The target is a universal stress protein from Agromyces. Its binding site is a largely hydrophobic surface made up of an exposed β-strand edge and the helices and loops around it.

Target sequence: MSGVVSPEDADMPEILIDPDPPDLDEEPPGSPAIVVGVDGSDSSVAAVRYAAGLAPALNLPLHVLSVWDYPTFMDGGFSPALDWSPLDDAKRIVREAALASFDEAPPDWLTLRTRRGRPTEVLIAESRYAEMIVLGSRGHGGFVGLLLGSVSAACAEHAHCPVLVVHGR

The starting design is an 82-residue minibinder: GVRARLTPDYLALQFDDGALLFLPPRVYDLELGRPVPPPYEEDADEIEEDPPVELFEEGDDVFLRVEVDTPAGERVFVWKLR

Co-folded model of the target and the binder:
């Protein structure tokens, strides 16, 4: 018989892996949704927790999305036998953010996703179908003095839907 | 309390918990029932403390309404959230 599955693993939904290469013009399954972008930082986990409160309040599903790509040095034709996988890192990031944000069985409105591409391009494309993009921020403060990361700043300016930037505390 | 910042690129709202909501440069026109470009405001960069902010429903839709004072007068911004 197969190996033991931990209770935490058995409770999390399956991670949906978008096609590689992705079609950024195609509507993601389960749209429209709130899409929260995660990169493994504490601020992105805070963003997931904030979005977890918003999703039921707005009666919308929540997608936890990690964007991944191969490093530019791999564009030179490196062997596919490399032991490193950015997709596996993206899966770990999404799973860890979900585990940190949901203490009990995950709700049926939660979807875990990965998508290949550059974060700003993917999130702006996602914004065509999402009702809201949620992202973490590095810092605190009011409008004056707030430091947005490059992804958050690009989304604030270019997204096709509202963008919520959440500060970790 | 809510702080609003209107720029040519977006309307930003800052809530008491520090979260920032950036609304794109499209607002919902309730009479037309569709998004339209925002009011004409070149070089706008206005900050307003505690502007009127309202969430309301029409049918199955949820809307956010914000009133902002501008040099051209009061403007009402509406965005469809659901």
């Amino acid at each position: 018989m197969s190996g033991v599955v931990s209770p935490e693993d058995a409770d999390m939904p399956e991670i949906l892996i978008d096609p590689d290469p992705p079609d950024l013009d195609e509507e993601p399954p389960g749209s429209p949704a709130i899409v929260v972008g995660v990169d493994g930082s504490d601020s992105s986990v805070a963003a997931v927790r904030y979005a977890a409160g918003l999703a039921p309040a707005l009666n919308l599903p929540l997608h936890v999305l990690s964007v991944w790509d191969y490093p530019t040095f791999m564009d030179g034709g490196f062997s596919p036998a490399l032991d490193w996988s950015p997709l596996d890192d993206a899966k770990r990031i999404v799973r860890e953010a979900a585990l940190a944000s949901f203490d009990e069985a995950p709700p049926d409105w939660l979807t875990l996703r990965t998508r290949r591409g550059r974060p700003t391009e993917v999130l702006i494309a996602e914004s065509r179908y999402a009702e809201m993009i949620v992202l973490g921020s590095r810092g605190h403060g009011g409008f004056v003095g707030l430091l947005l990361g490059s992804v958050s700043a690009a989304c604030a300016e270019h997204a096709h839907c509202p963008v919520l930037v959440v500060h970790g505390r | 309390g809510v702080r609003a910042r209107l720029t040519p690129d977006y309307l930003a709202l800052q809530f008491d918990d520090g979260a920032l909501l950036f609304l794109p440069p499209r607002v919902y026109d309730l009479e037309l029932g569709r998004p339209v470009p925002p009011p004409y405001e070149e070089d706008a960069d206005e900050i307003e403390e505690d502007p009127p902010v309202e969430l309301f429903e029409e049918g199955d839709d949820v809307f956010l309404r914000v009133e902002v004072d501008t040099p051209a007068g009061e403007r009402v911004f509406v965005w469809k959230l659901r």

All structures and binding outcomes described here come from prediction, not measurement.

In the starting model, the binder's third strand pairs with the target's strand edge, through backbone hydrogen bonds from binder Leu20 to target Val165 and from binder Phe22 to target Val163. The binder's first two strands cradle target Phe143, while its terminal Arg82 reaches target Leu58 and Leu60. Each mutant is built on, and compared with, the best design so far, called the parent.

Our calculations indicate that A4I+A12W strongly disfavors complex formation. In the parent, binder Ala12 rests against target Phe143, which Ala4 only grazes. The mutant has no reliable bound structure. A small residue at position 12 may leave room for the target's ring, though the two edits cannot be separated.

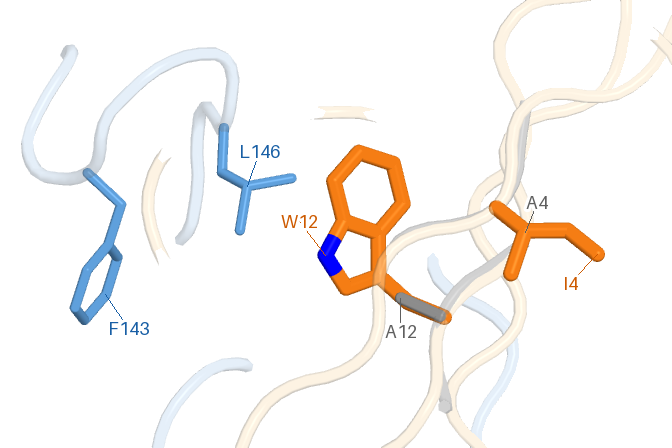
A12W and A4I, with old side chains in gray, new ones in orange, and target Phe143 and Leu146 in blue. These views use one predicted model apiece and draw its polar contacts as dashes; the text counts only contacts that most of the models share.

With A19W+L81H in place, the binder is predicted to bind far worse. Binder Ala19, on the pairing strand, originally lies against target Tyr50, and Leu81, on the last strand, skims target Leu60, Glu131 and Pro162. The mutant cannot be placed with confidence, perhaps because a bulky indole disturbs the strand pairing.

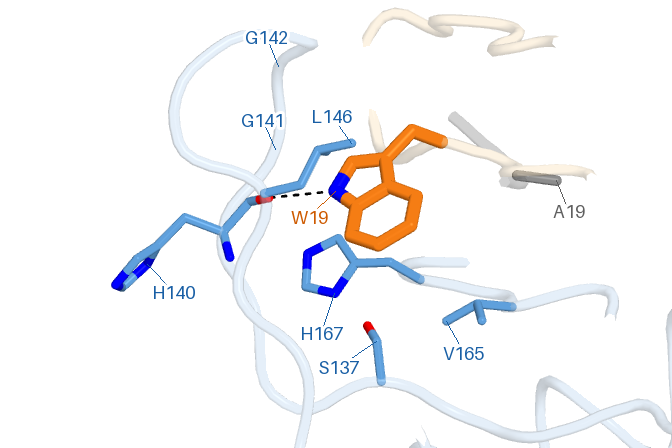
A19W, shown with target residues including His140, Leu146, Val165 and His167.

Computed affinity following F22A+L81F turns out lower. Binder Phe22 fills a hydrophobic patch formed by target Leu148, Ala156 and Val165. Alanine keeps the backbone hydrogen bond but reaches only Ala156, while the new Phe81 makes just glancing contact. Lost hydrophobic burial at position 22 is a likely cost.

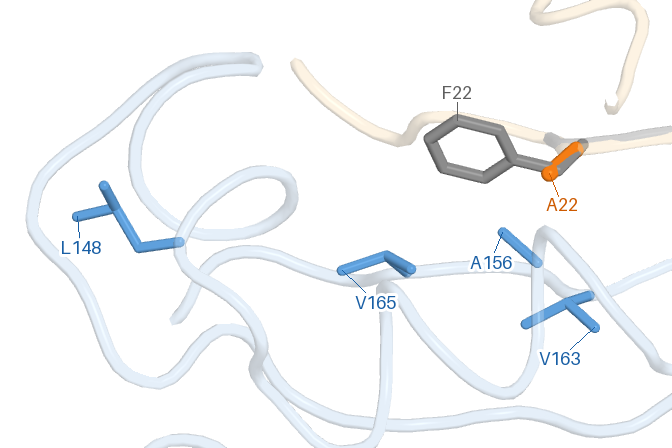
F22A among target Leu148, Ala156, Val163 and Val165.

The calculations indicate that A4L+R82F disfavors the complex. Binder position 4 grazes target Phe143 either way. Binder Arg82 donates a hydrogen bond to the backbone of target Leu58, which a phenylalanine side chain cannot do. The ring stays against Leu58 and trades Leu60 for Glu131 and Met132, apparently too little compensation.

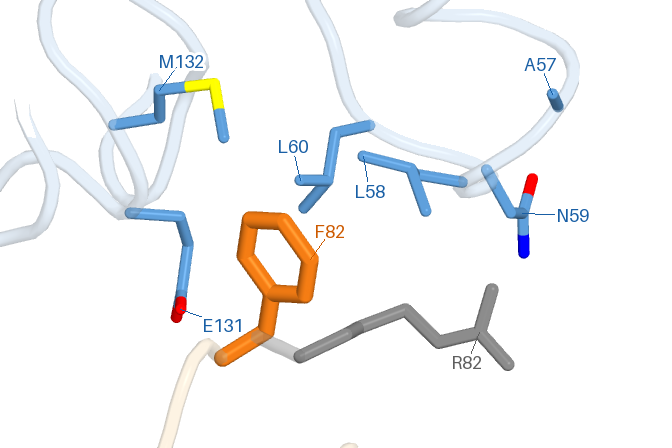
R82F with target Leu58, Asn59, Leu60, Glu131 and Met132.

Carrying F22L+R82Y, the binder is expected to bind far worse. This mutant replaces both the ring on the hydrophobic patch and the arginine bonded to target Leu58, and no dependable complex emerges. Disturbing two separate anchors at once may explain the size of the drop.

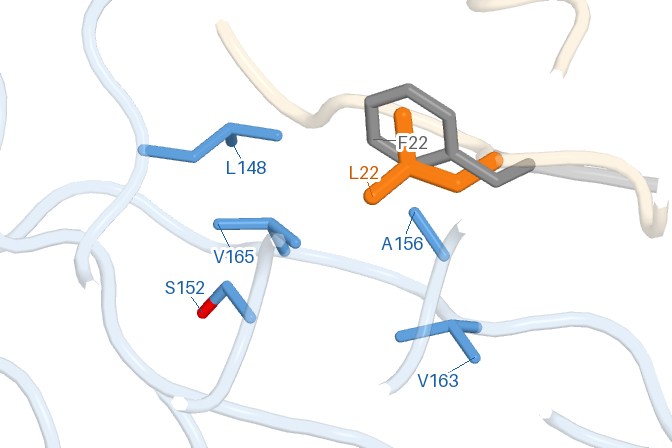
F22L with target Leu148, Ser152, Ala156, Val163 and Val165.

Predicted affinity after L20E+E48F is higher, and this mutant becomes the parent. Binder Glu20 keeps the backbone bond to target Val165 but gives up leucine's contacts with Phe143 and Leu146. Position 48, on the binder's sixth strand, has no consistent target contact before or after. The contacts do not explain the gain.

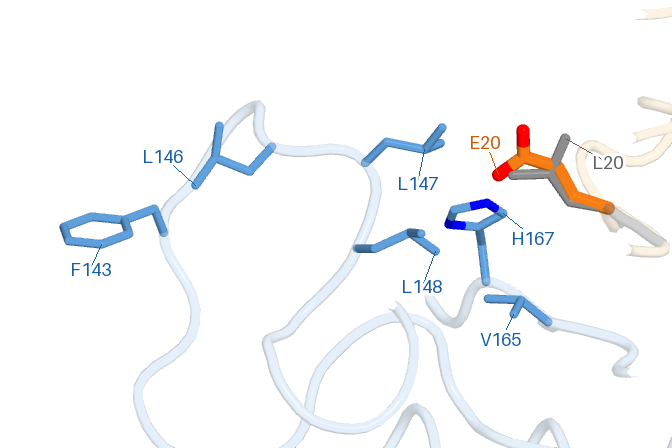
L20E with target Phe143, Leu146, Leu148 and Val165.

By our calculations, G18L+F22I strongly disfavors complex formation. Binder Gly18 only brushes the target, whereas Leu18 meets target Tyr50 and Arg169 and adds a backbone bond to His167. Binder Ala19 also gains contacts. However, Ile22 exchanges target Leu148 for Val163, binder Asp17 loses its hydrogen bond to Tyr50, and binder Pro24 and Arg82 lose their packing against Pro162 and Leu58, respectively. The new contacts seem to come at the expense of the original fit.

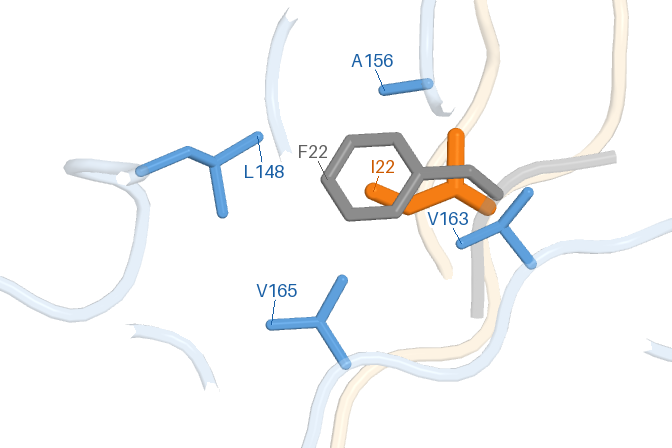
F22I beside target Leu148, Ala156, Val163 and Val165.

With A19W+P24W, the binder is modelled as binding far worse. In the parent, binder Ala19 touches target Tyr50, and Pro24, in the loop after the pairing strand, sits against target Cys161 and Pro162. No convincing bound arrangement remains. Both mutants containing Trp19 end this way, which casts suspicion on it without isolating it.

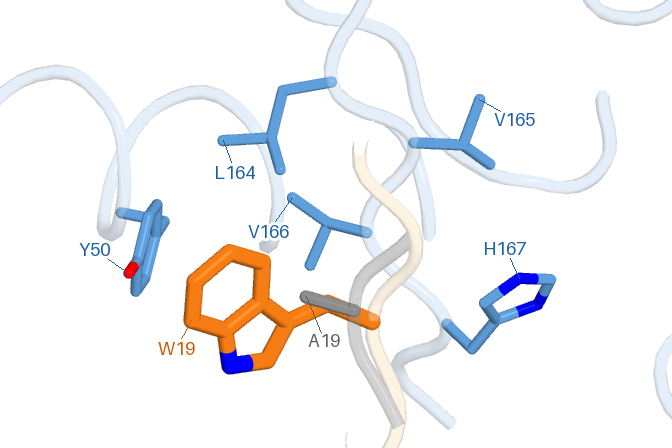
A19W with target Tyr50 and the stretch from Leu164 to His167.

Computed affinity following Y10L+F22L is much lower. Binder Tyr10, on the second strand, leans on target Ala156, which Leu10 scarcely reaches. Leu22 retains the phenylalanine's partners and adds target Val163, so the contacts hardly explain so large a fall. Aromatic rings may cover this surface more snugly than leucines.

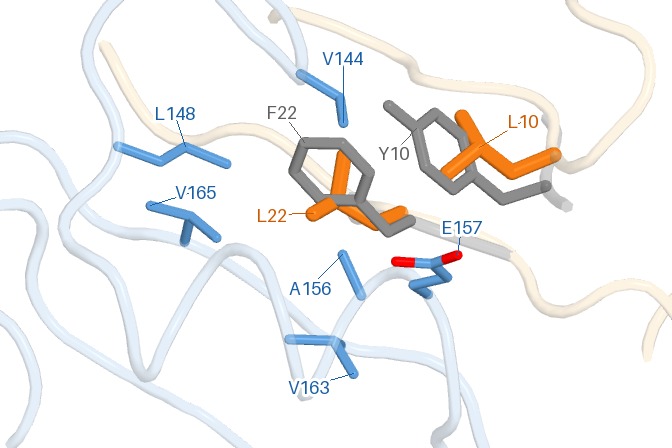
F22L and Y10L with target Leu148, Ala156, Glu157, Val163 and Val165.

Our calculations indicate that E20W+R82V disfavors binding. Binder Trp20 keeps the backbone bond and picks up target Leu146. Val82 touches target Leu60 and Glu131, but lacks the arginine's hydrogen bond to Leu58 and its contact with Asn59. Again, the long polar side chain looks hard to replace.

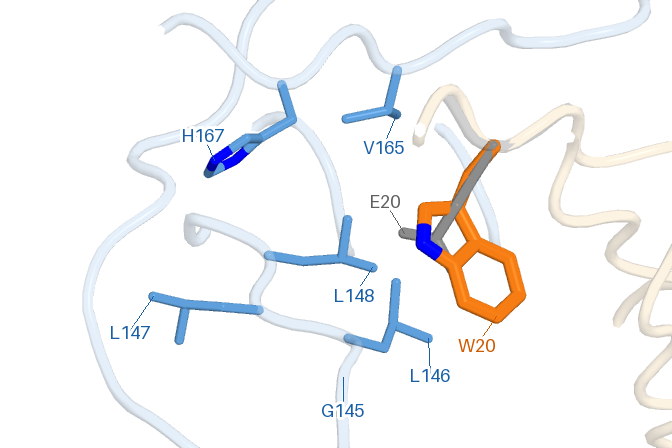
E20W with target Leu146, Leu148, Val165 and His167.

With L21D+P24F in place, the binder is predicted to bind far worse. The parent's Leu21 lies against target Leu164, and its Pro24 against Cys161 and Pro162. The mutant's placement is too uncertain to read. Burying a carboxylate beside leucine would be costly, and losing proline may loosen the loop.

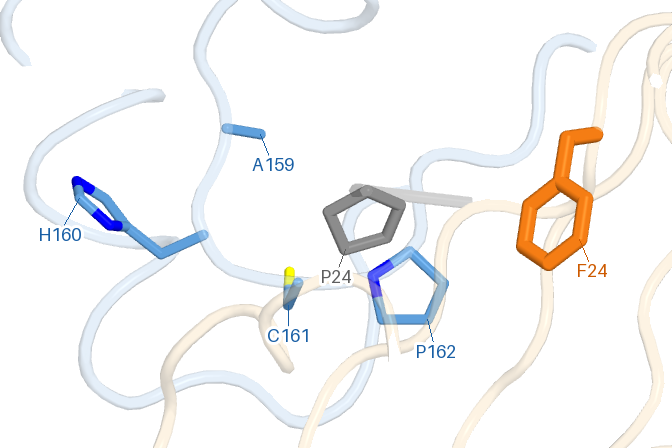
P24F, laid onto the parent's pose, with target Ala159, His160, Cys161 and Pro162.

Modelled affinity after G18V+L21V comes out lower. Binder Val18 gains contact with target Tyr50 and a backbone bond to His167, but the shorter Val21 hardly reaches target Leu164. Binder Arg82 loses target Asn59, and Asp17 loses its bond to Tyr50. That bond disappears with both replacements of Gly18, suggesting that glycine helps preserve it.

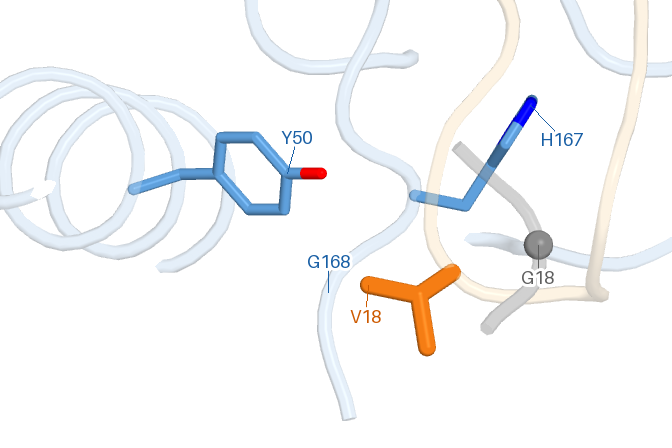
G18V with target Tyr50, His167 and Gly168.

The calculations indicate that E20L+P38F favors complex formation, making this mutant the parent, with Phe48 retained. Binder position 20 returns to leucine and keeps its backbone bond to target Val165, without regaining its earlier side-chain contacts. Position 38, in a binder loop, makes no lasting target contact as either residue. Removing a charge near hydrophobic target residues might help, but the contacts offer no explanation.

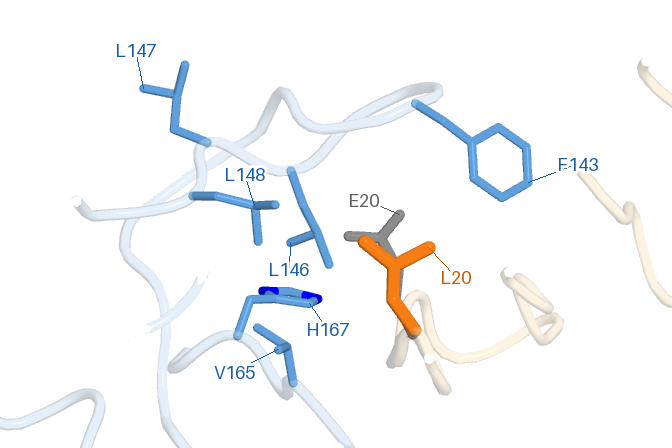
E20L with target Phe143, Leu146, Leu148 and Val165.

Given A4E+A19I, the binder is expected to bind far worse. Binder Ile19 extends beyond target Tyr50 to Leu164 and Val166, and Gly18 gains a backbone bond to target His167. Meanwhile, Glu4 grazes the like-charged target Glu157 instead of Phe143, and binder Arg3, Arg5 and Ala12 all lose Phe143. Releasing that ring probably outweighs the longer strand pairing.

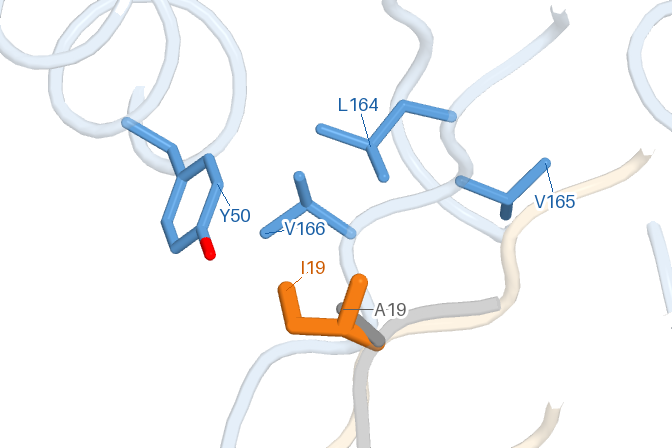
A19I with target Tyr50, Leu164, Val165 and Val166.

Predicted affinity following D17L+A19M is lower, so the parent stands. Binder Met19 keeps target Tyr50 and adds Leu164. In the neighbouring loop, Leu17 cannot make the aspartate's hydrogen bond to Tyr50 and merely skims target Gly141 and His167. The added hydrophobic contact does not appear to repay the lost polar one.

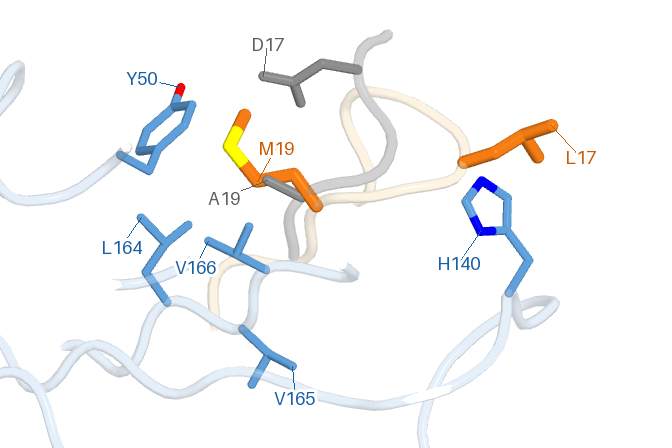
A19M and D17L with target Tyr50, His140 and Leu164.

The best design overall is the starting binder with P38F+E48F. It has a confidently modelled interface and is predicted to bind far better than the start. Neither new phenylalanine steadily touches the target, so their effect may be indirect, perhaps through the binder's fold, and their separate contributions are unknown.

Final sequence: GVRARLTPDYLALQFDDGALLFLPPRVYDLELGRPVPFPYEEDADEIFEDPPVELFEEGDDVFLRVEVDTPAGERVFVWKLR

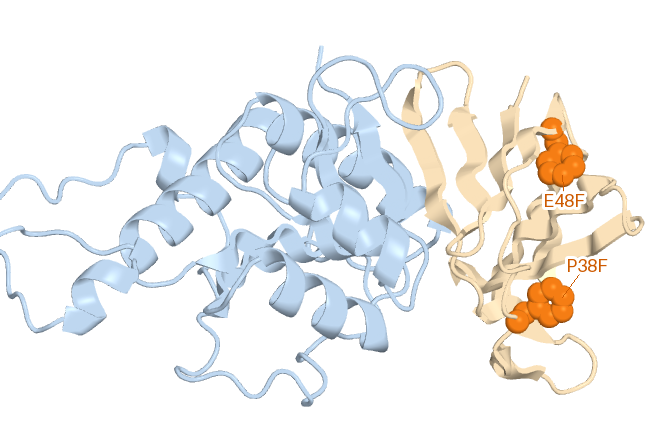
The final complex, with the target in pale blue, the binder in pale orange, and the P38F and E48F side chains as orange spheres.

Against this target, the predictions favor a binder strand that pairs with target Val163 and Val165 through the backbone of positions 22 and 20. Position 20 accepts leucine or glutamate, while its neighbours appear more selective: glycine at 18, a small alanine at 19 against target Tyr50, leucine at 21 against Leu164, and phenylalanine at 22 over Leu148, Ala156 and Val165. Binder Leu23 and Pro24 then cover target Pro162.

Around that strand, the favored design holds target Phe143 with binder Arg3, Arg5, Gln14 and a small Ala12, and sets binder Tyr10 against target Ala156. It also keeps two polar anchors, binder Asp17 to target Tyr50 and binder Arg82 to the backbone of target Leu58, along with phenylalanines at 38 and 48 outside the interface. Because the edits come in pairs, these preferences are inferences, but the predictions argue against bulk at 12, 18, 19 or 24, a shorter or charged residue at 21, loss of the ring at 22, and hydrophobic replacements for either polar anchor.